Design review of an antibody Fv against an ArsR-type helix-turn-helix protein

The target is an HTH arsR-type domain-containing protein from the Patescibacteria group, and the sequence used may be just one domain of it. Its site is largely helical, with adjoining loops and strands, and mixes basic side chains with hydrophobic patches.

Target sequence: MLMLKRCGVKIVDFMMTMGKFDRKDVESILDVSPATAKRLIQSLIKTRLIKQERMGSKDIFYMLNI

Starting design: VH: QVQLQESGAELMKPGASVKLSCKTSGYTFTDHFIEWLKQRPGHGLEWVGEIDPETGWVKYNEKFKGRATFTADTSSNMAYMQLSSLTTEDSAIYYCARDGLIEGSGLAYWGQGTSVTVSS VL: DIVMTQSPSSLSVSAGEKVTLSCKSSQSLYNDFLFENFLAWYQQKPGQAPKLLIYGASTRASGVPDRFTGSGSGTDFTLTISSVQAEDLAVYYCQNLLFDPRTFGAGTKLELK

Co-folded model of the target and the binder:
Amino acid sequence: MLMLKRCGVKIVDFMMTMGKFDRKDVESILDVSPATAKRLIQSLIKTRLIKQERMGSKDIFYMLNI
Amino acid sequence: QVQLQESGAELMKPGASVKLSCKTSGYTFTDHFIEWLKQRPGHGLEWVGEIDPETGWVKYNEKFKGRATFTADTSSNMAYMQLSSLTTEDSAIYYCARDGLIEGSGLAYWGQGTSVTVSS
Amino acid sequence: DIVMTQSPSSLSVSAGEKVTLSCKSSQSLYNDFLFENFLAWYQQKPGQAPKLLIYGASTRASGVPDRFTGSGSGTDFTLTISSVQAEDLAVYYCQNLLFDPRTFGAGTKLELK
């Protein structure tokens, strides 16, 4: 719970500047493995903080769920 | 109920290739990586690597790079590991596993293991 | 590769005894951005897959009895079993979850006298 809140705060800070992010951005922001980054992203989706979007068949990114 | 069901035991000769399967159920297959692990008697557990079923992205432990290949079939919720150029050192139990949710890393869900025996 | 060192390699105890298992990593498993230790403990009984006991160094997984306690931070971690039960006889592994490859310790075998 506390880790997810910290992750959410750092992602929101990034989003205020960039507008969108991908898994590699989470890996860099939080210094975590690709698997950890995906798990955190999936958890934030389940809490409705972020949503997934696609640009083409393989271009996956995330943005705040407003 | 998250379940990972692995394929049955394999008896192999040196130099052959084996393809192990991991059937998943009880969750959205593309939401989580699948981890692969090797356990030899007396050598403990080794991380072989992982696949993201959503994209096909893979990462291999350098010890297995060039011999291990991971694939995933999202239409059947199946993950696969192929191991080539088998030697007796590859005789082991191989697991597929998935992490738990959110608050910690940790492999919360494991297959029952597939025994691979390589003998001449 | 990060090295995970477990001690002792084995021990024999009587039911009801308190036991303490050590796991040390060659690098800190503490993530400064998330303020969490990326360390898990597993229990493996003969013929079974490992079972997750502890994650985040100190959080019990669902369904794990209160007698199992994880502690420590950084490079030094401990699994304590406050009163060993017969069903606790197993090999216990720790795992690094911060760095790839996600290495395991060699395990501690717990036996009943």
């Amino acid at each position: 719970m506390l880790m997810l809140k910290r992750c959410g705060v750092k992602i929101v800070d990034f989003m205020m500047t960039m507008g969108k992010f991908d898994r590699k951005d989470v890996e860099s922001i939080l210094d975590v493995s690709p698997a950890t980054a995906k798990r955190l992203i999936q958890s934030l989706i389940k809490t409705r903080l972020i949503k997934q979007e696609r640009m083409g068949s393989k271009d996956i990114f995330y943005m705040l769920n407003i | 109920q998250v379940q990972l069901q692995e394929s049955g035991a394999e008896l192999m000769k040196p130099g052959a290739s084996v393809k192990l399967s991991c059937k998943t159920s009880g969750y959205t297959f593309t939401d989580h990586f699948i981890e692969w692990l090797k356990q030899r008697p007396g050598h403990g557990l080794e991380w072989v690597g992982e696949i993201d079923p959503e994209t096909g992205w893979v990462k291999y432990n350098e010890k297995f790079k060039g011999r291990a290949t991971f694939t995933a079939d999202t239409s059947s919720n199946m993950a696969y590991m192929q191991l080539s150029s088998l030697t007796t050192e590859d005789s082991a139990i191989y697991y597929c596993a998935r992490d738990g949710l959110i608050e910690g890393s940790g492999l919360a869900y494991w297959g029952q293991g597939t025994s691979v025996t390589v003998s001449s | 590769d990060i090295v995970m060192t477990q001690s002792p390699s084995s021990l024999s105890v009587s039911a009801g005894e308190k036991v303490t298992l050590s796991c040390k990593s060659s690098q800190s498993l503490y993530n400064d951005f998330l303020f969490e230790n990326f360390l898990a403990w597993y229990q493996q009984k003969p013929g079974q897959a490992p079972k997750l006991l502890i994650y985040g160094a100190s959080t019990r997984a669902s369904g794990v009895p209160d007698r199992f306690t994880g502690s420590g931070s950084g490079t030094d971690f401990t699994l304590t079993i406050s009163s060993v039960q017969a069903e606790d006889l197993a090999v216990y592994y720790c795992q690094n979850l911060l760095f790839d490859p996600r290495t395991f310790g060699a395990g501690t075998k717990l036996e009943l006298k």

All structures and outcomes described here are a model's predictions and have not been verified by measurement. Residues are numbered sequentially along each chain, not by an antibody scheme.

In the starting design, VH Asp52, Glu54 and Asp99 form salt bridges with a basic surface made of target Arg23, Lys38, Arg39 and Arg54, while VH Phe33 and Trp57 lie against target Pro34. The first VL loop, CDR-L1, covers the patch around target Met3, Cys7 and Leu30. Each mutant is made from and compared with the working design, meaning the best one so far.

With VH Phe33Tyr/VL Leu97Tyr, binding is expected to fall sharply. VH Phe33 in CDR-H1 rests against target Pro34, Ala35 and Lys38, and VL Leu97 in CDR-L3 only grazes target Thr36. The mutant cannot be placed reliably on the target. Either the added hydroxyl in VH or the larger ring in VL may be hard to accommodate.

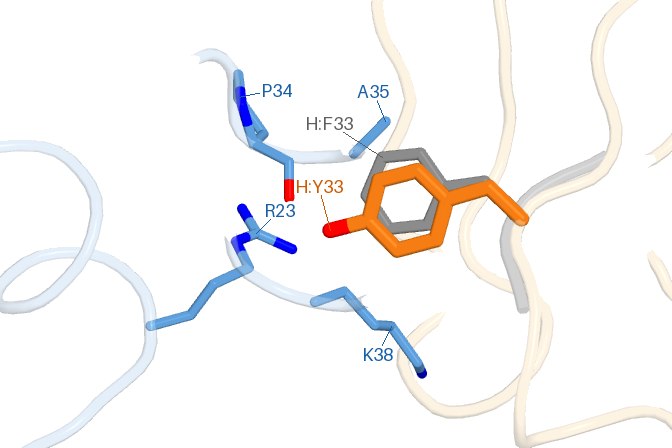
VH Phe33Tyr laid onto the earlier design's pose, with the old side chain gray, the new one orange, and target Arg23, Pro34, Ala35 and Lys38 blue. The close-ups each come from a single predicted structure, whose polar contacts are dashed; the discussion ignores those that don't recur across predictions.

For VH Ile102Ser, the prediction is that it binds about the same. This CDR-H3 position trades nonpolar contact with target Leu4 and Ser43 for a backbone hydrogen bond to target Arg39. VH Glu54 also loses its salt bridge to target Arg54, and VH Glu103 its hold on target Met1. The contacts do not explain why these losses cost so little. Isoleucine stays.

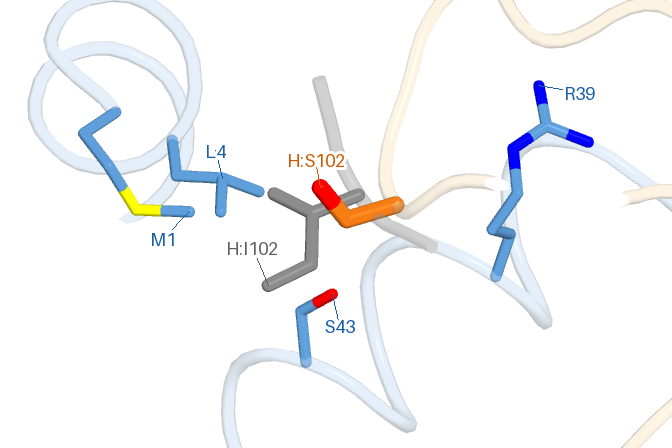
VH Ile102Ser with target Met1, Leu4, Arg39 and Ser43.

Mutant VL Leu98Tyr is predicted to enhance affinity. The CDR-L3 leucine hardly reaches target Asp31, whereas tyrosine lies against it and forms a hydrogen bond. A longer side chain with a donor at its tip plausibly suits this acidic loop residue. The mutant becomes the working design.

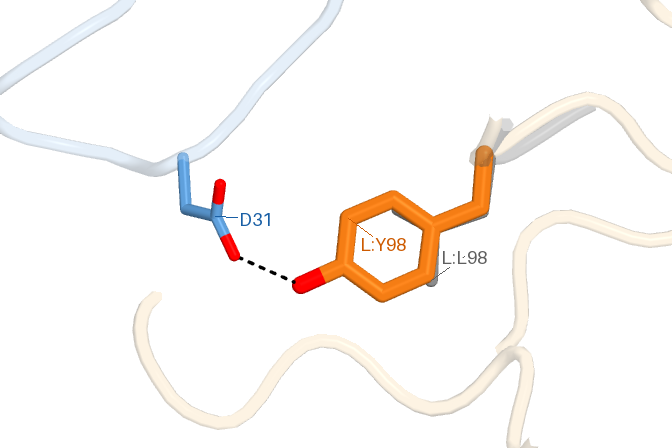
VL Leu98Tyr with target Asp31.

Once VH Asp31Leu/VL Asn31Val is introduced, binding is expected to drop far below that of the working design. VH Asp31 contacts target Gln42, and VL Asn31 hydrogen-bonds to the backbone of target Leu30 and Asp31. No dependable complex emerges for the mutant. Valine has no side-chain amide to offer that backbone, which is a plausible cause, although the VH change may contribute.

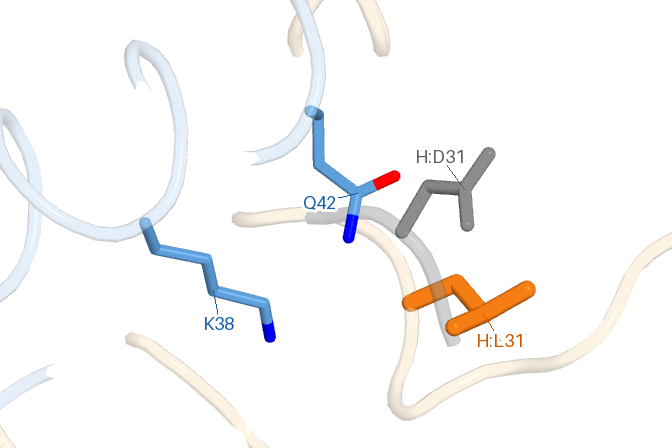
VH Asp31Leu with target Lys38 and Gln42.

For VH Phe33His/VH Gly104Tyr, the prediction is much weaker binding. The changes replace the ring on target Pro34, Ala35 and Lys38 with a smaller, polar one, and add bulk at a CDR-H3 glycine that skims target Met3 and Arg39. The binding mode becomes uncertain, perhaps through lost hydrophobic contact or a distorted loop.

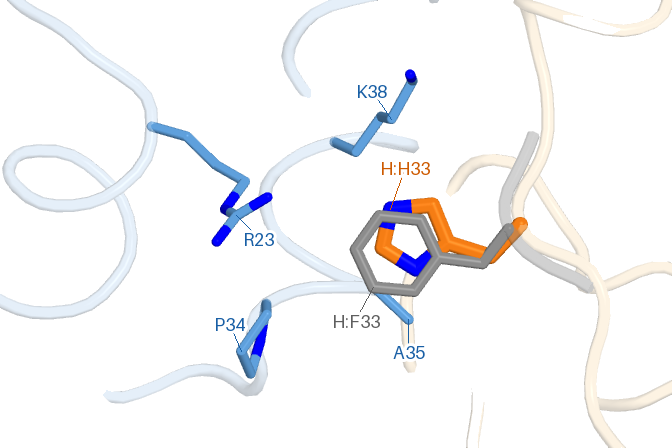
VH Phe33His laid onto the earlier design's pose, with target Arg23, Pro34, Ala35 and Lys38.

Mutant VL Leu34Val is predicted to lower affinity greatly. This CDR-L1 leucine nestles among target Met3, Cys7 and Leu30 and makes a backbone hydrogen bond to target Arg6. This change alone leaves the Fv without a trustworthy placement. Valine is also hydrophobic, but it is shorter and branches next to the backbone, so the patch probably needs leucine's reach and shape.

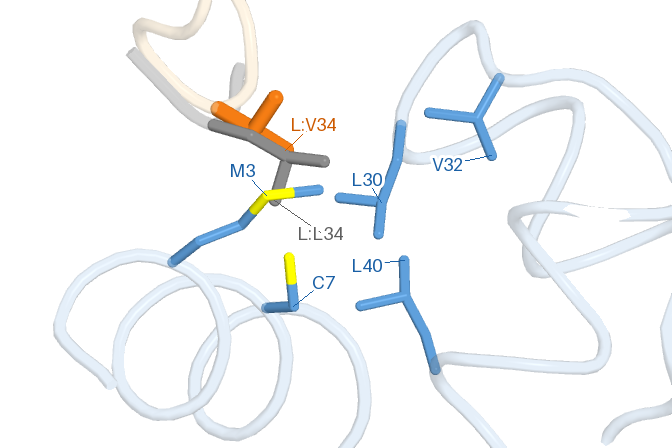
VL Leu34Val with target Met3, Cys7, Leu30, Val32 and Leu40.

With VH Phe33Tyr/VH Asp52Ile, binding is expected to decrease steeply. VH Asp52 in CDR-H2 forms salt bridges with target Arg23 and Lys38, beside the surface that VH Phe33 covers. The mutant has no well-defined bound arrangement. Isoleucine cannot balance those charges, but the tyrosine is also suspect, since both mutants carrying it fare badly.

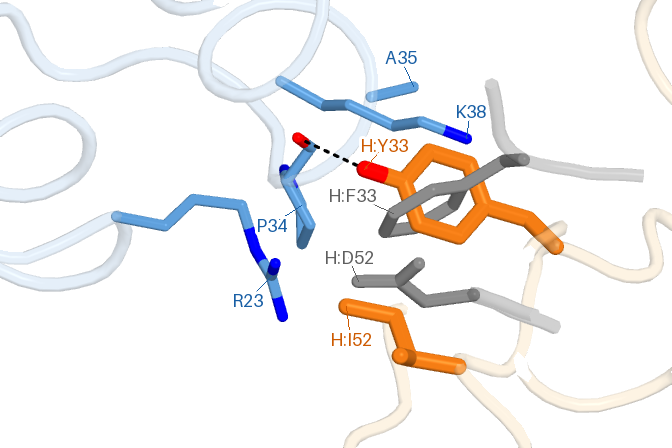
VH Phe33Tyr/VH Asp52Ile with target Arg23, Pro34, Ala35 and Lys38.

For VH Ile102Phe/VL Phe38Ser, the modelled result is far poorer binding. In the working design, VH Ile102 touches target Ser43 and makes a backbone hydrogen bond to target Arg39, while VL Phe38 covers target Thr36. The new contacts cannot be read with confidence. Serine may leave a gap over the threonine, or the new ring may crowd CDR-H3.

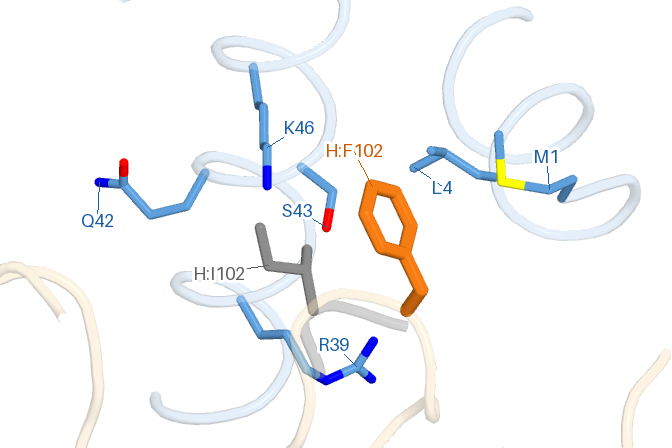
VH Ile102Phe with target Met1, Leu4, Arg39, Gln42, Ser43 and Lys46.

Mutant VH Asp31Asn/VL Phe33Ile is predicted to raise affinity. VH Asn31 meets target Gln42 just as the aspartate does. At VL position 33, phenylalanine lies on target Leu30 and Asp31, whereas isoleucine contacts target Lys10 and Leu30 and adds a backbone hydrogen bond to target Arg6. The smaller aliphatic group may let CDR-L1 settle more closely, though this mutant does not separate the two changes. Both are carried forward.

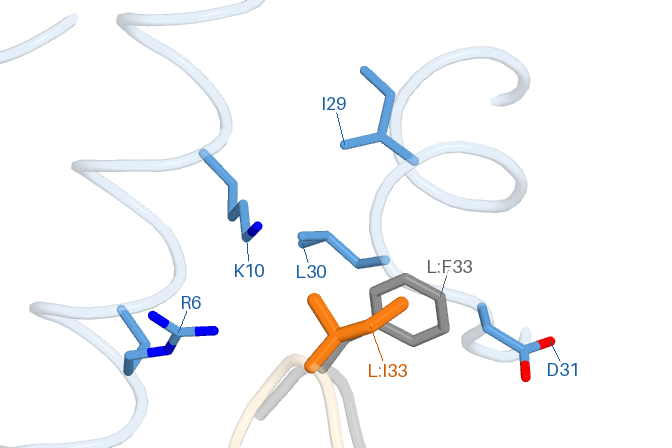
VL Phe33Ile with target Arg6, Lys10, Ile29, Leu30 and Asp31.

Once VH Glu103Gln/VL Leu34Pro is introduced, binding is expected to weaken greatly. VH Glu103 has no lasting contact at this stage, but VL Leu34 sits against target Met3, Arg6, Cys7 and Leu30. The model finds no convincing fit for the mutant. Proline shortens the side chain and constrains the backbone, and the earlier valine result makes it the likelier cause.

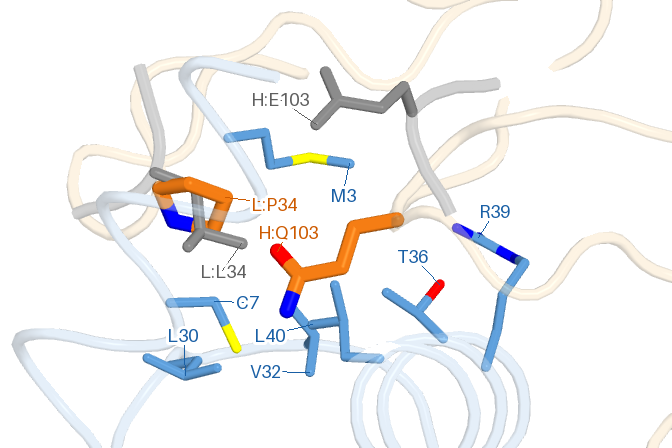
VL Leu34Pro/VH Glu103Gln laid onto the earlier design's pose, with target Met3, Cys7, Leu30, Val32, Thr36, Arg39 and Leu40.

For VH Asn31Gly/VL Tyr98Phe, the prediction is weaker binding. Glycine gives up the close contact with target Gln42 and only brushes that residue and target Lys38. VL Phe98 still lies against target Asp31 but cannot hydrogen-bond to it. This fits a useful role for the tyrosine hydroxyl, although the lost VH side chain could also account for the decline.

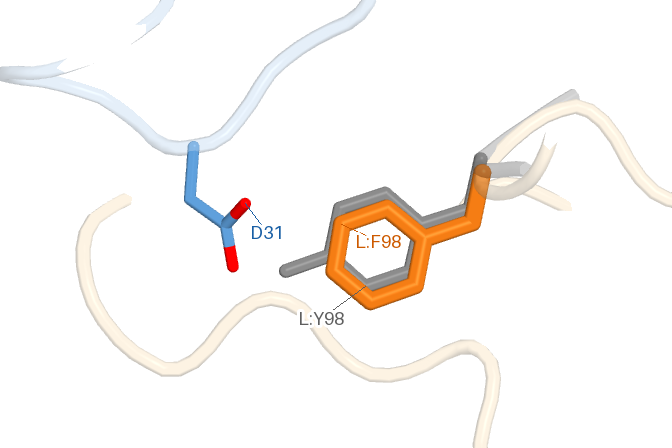
VL Tyr98Phe with target Asp31.

Mutant VH Glu103Ser/VL Ile33Phe is predicted to reduce affinity severely. VH Ser103 gains contact with target Met3 and Leu40, where glutamate has no steady partner. The restored VL phenylalanine touches target Lys10, Leu30 and Asp31 but lacks the backbone bond to target Arg6, and VH Glu54 loses its hydrogen bond to target Gln52. The direction fits a preference for VL Ile33, but the contacts hardly explain the size.

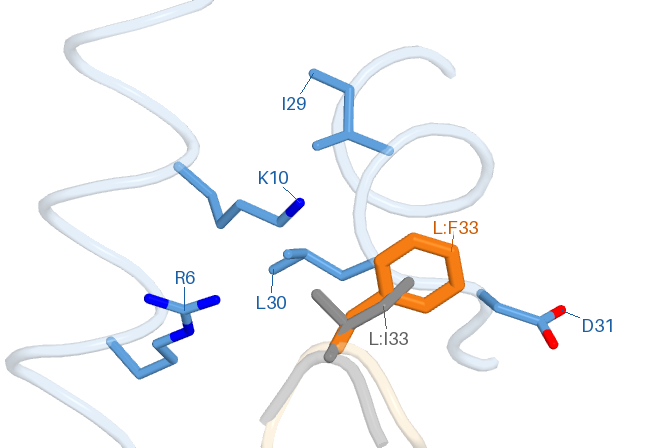
VL Ile33Phe with target Arg6, Lys10, Ile29, Leu30 and Asp31.

With VL Asp100Ser, binding is expected to stay level with the working design. The CDR-L3 aspartate only skirts target Ser33 and Pro34, and serine makes no persistent contact. The charge at this peripheral position seems to matter little, and the change is not kept.

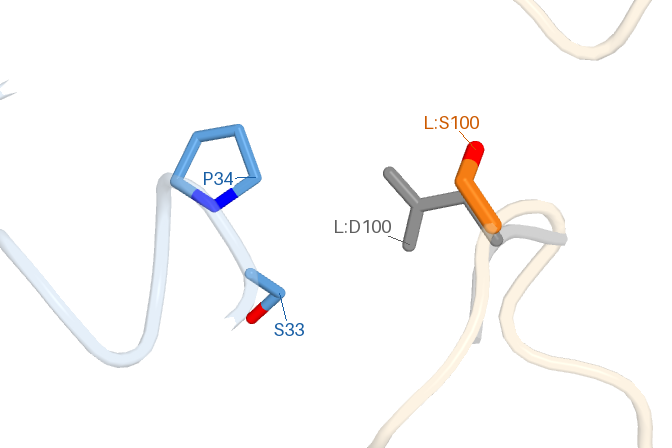
VL Asp100Ser with target Ser33 and Pro34.

For VH Asp99Ile/VH Ser105Asp, the prediction is stronger binding. The pair moves a negative charge along CDR-H3. VH Ile99 stays against target Arg39 but gives up the salt bridge. VH Asp105 takes that bridge over, in place of serine's hydrogen bond to the arginine, and also contacts and hydrogen-bonds to target Thr36. Elsewhere, VH Leu101 reaches target Lys46, while VH Asp52 loses some close contact with target Lys38. The carboxylate may be better placed where it can serve both the arginine and the threonine. Both changes enter the working design.

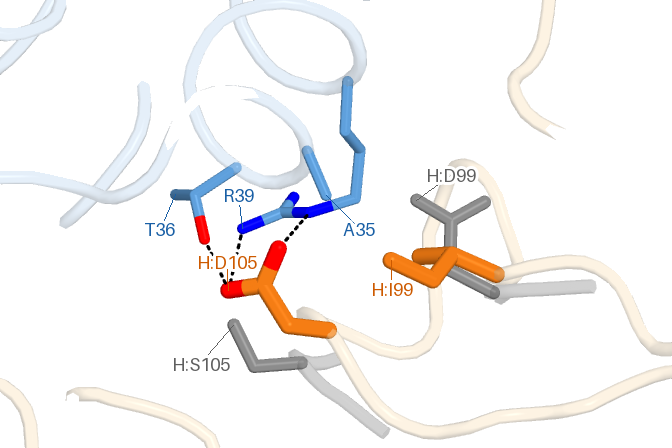
VH Ser105Asp/VH Asp99Ile with target Ala35, Thr36 and Arg39.

Mutant VH Thr55Asp/VL Phe99Lys is predicted to preserve affinity. VH position 55 stays at the fringe of target Ser57 and Ile60 and loses its slight touch on target Lys58. VL Lys99 forms a salt bridge with target Asp31, where phenylalanine has no stable contact, and VH Asp52 again lies close against target Lys38. The new ion pair may only repay the cost of shedding water. Neither change is kept.

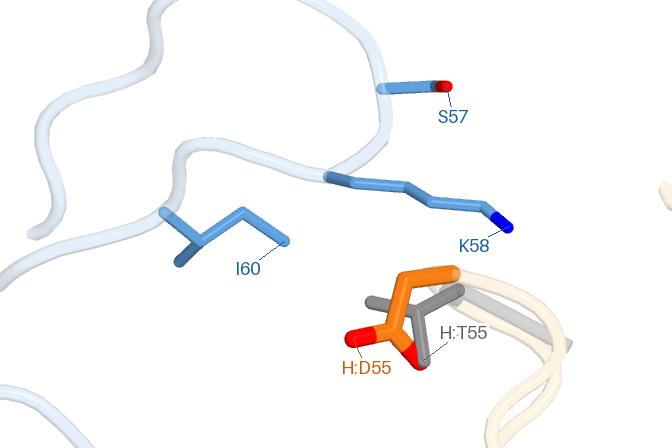
VH Thr55Asp with target Ser57, Lys58 and Ile60.

Once VH Asn31Asp/VH Ile99Asp is introduced, binding is expected to remain about level. Both positions return to their starting residues and keep their respective contacts with target Gln42 and Arg39, though VH Asp99 does not regain its salt bridge. VL Phe38 picks up target Met3 and Val32. Unless the reversions offset each other, this suggests that VL Ile33 and VH Asp105 supply most of the gains of their pairs. The working design is unchanged.

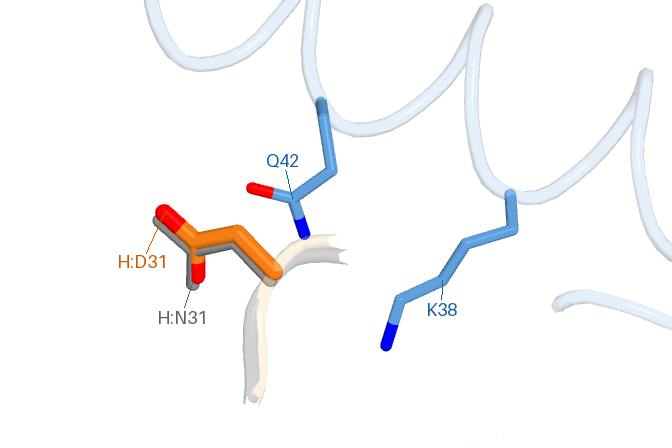
VH Asn31Asp with target Lys38 and Gln42.

For VH Glu54Arg/VL Ile33Phe, the modelled result is much worse binding. VH Glu54 forms salt bridges with target Lys38 and Arg54, hydrogen-bonds to target Gln52 and rests on target Ile60, while VL Ile33 contacts target Lys10 and Leu30. The mutant's position on the target is unresolved. Arginine would probably be repelled by the basic pair, but the VL reversion also appears in an earlier large loss, so charge reversal cannot take all the blame.

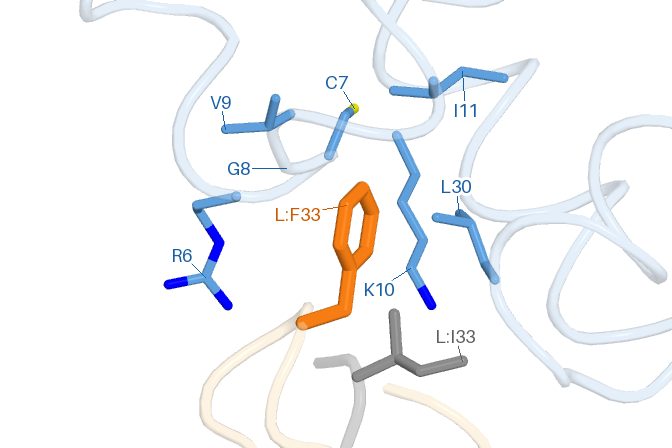
VL Ile33Phe with target Arg6, Cys7, Gly8, Val9, Lys10, Ile11 and Leu30.

Mutant VH Glu35Ser/VH Glu50Asn is predicted to lower affinity sharply. Both glutamates are at the margin of the target, VH Glu35 near its Ala35 and VH Glu50 near its Pro34 and Ala35, yet the mutant yields no reliable complex. Such slight contacts do not explain the loss. The glutamates may support the loops or help complement the site's positive charge.

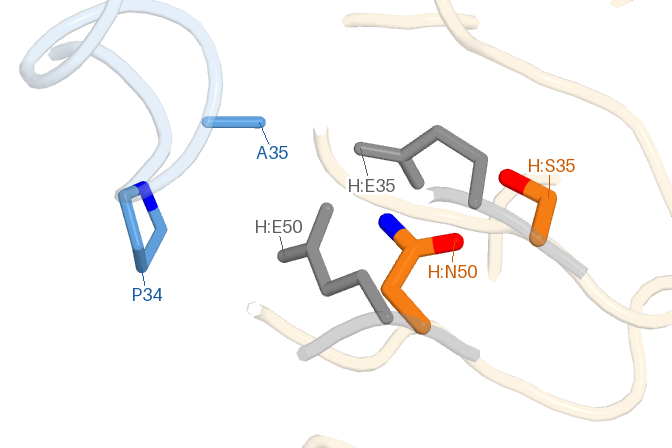
VH Glu50Asn/VH Glu35Ser with target Pro34 and Ala35.

The best design overall carries VH Asp31Asn/Asp99Ile/Ser105Asp and VL Phe33Ile/Leu98Tyr. It is predicted to bind far better than the starting design, and its interface is modelled with confidence.

Final design: VH: QVQLQESGAELMKPGASVKLSCKTSGYTFTNHFIEWLKQRPGHGLEWVGEIDPETGWVKYNEKFKGRATFTADTSSNMAYMQLSSLTTEDSAIYYCARIGLIEGDGLAYWGQGTSVTVSS VL: DIVMTQSPSSLSVSAGEKVTLSCKSSQSLYNDILFENFLAWYQQKPGQAPKLLIYGASTRASGVPDRFTGSGSGTDFTLTISSVQAEDLAVYYCQNLYFDPRTFGAGTKLELK

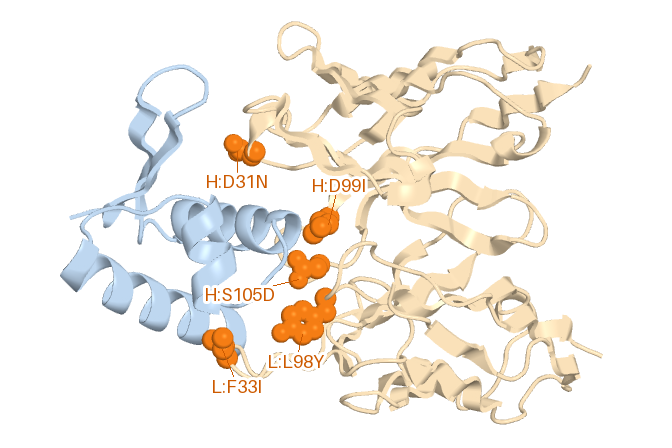
The whole final complex, with the target pale blue, the binder pale orange and the side chains that differ from the start as orange spheres.

The predictions favor well-placed VH acids facing the target's basic residues: VH Asp52 and Glu54 at target Lys38, VH Glu54 also at target Arg54, and VH Asp105 at target Thr36 and Arg39. Beside them, VH Phe33 and Trp57 provide aromatic cover for target Pro34. In VL, they favor Leu34 on the patch of target Met3, Cys7 and Leu30, an aliphatic Ile33 next to it, and Tyr98 donating a hydrogen bond to target Asp31. VL Asn31 supplies an amide for the target's loop backbone, and VL Phe38 a ring over target Thr36.

There appears to be room for serine at VH 102 or VL 100, and for aspartate at VH 31 and 99 once VH Asp105 is present. The clearest thing to avoid is shortening VL Leu34. On the weaker evidence of paired changes, the predictions also disfavor polar rings at VH 33, phenylalanine at VL 33, loss of VL Asn31 or Phe38, and removal of the acids at VH 35, 50, 52 and 54.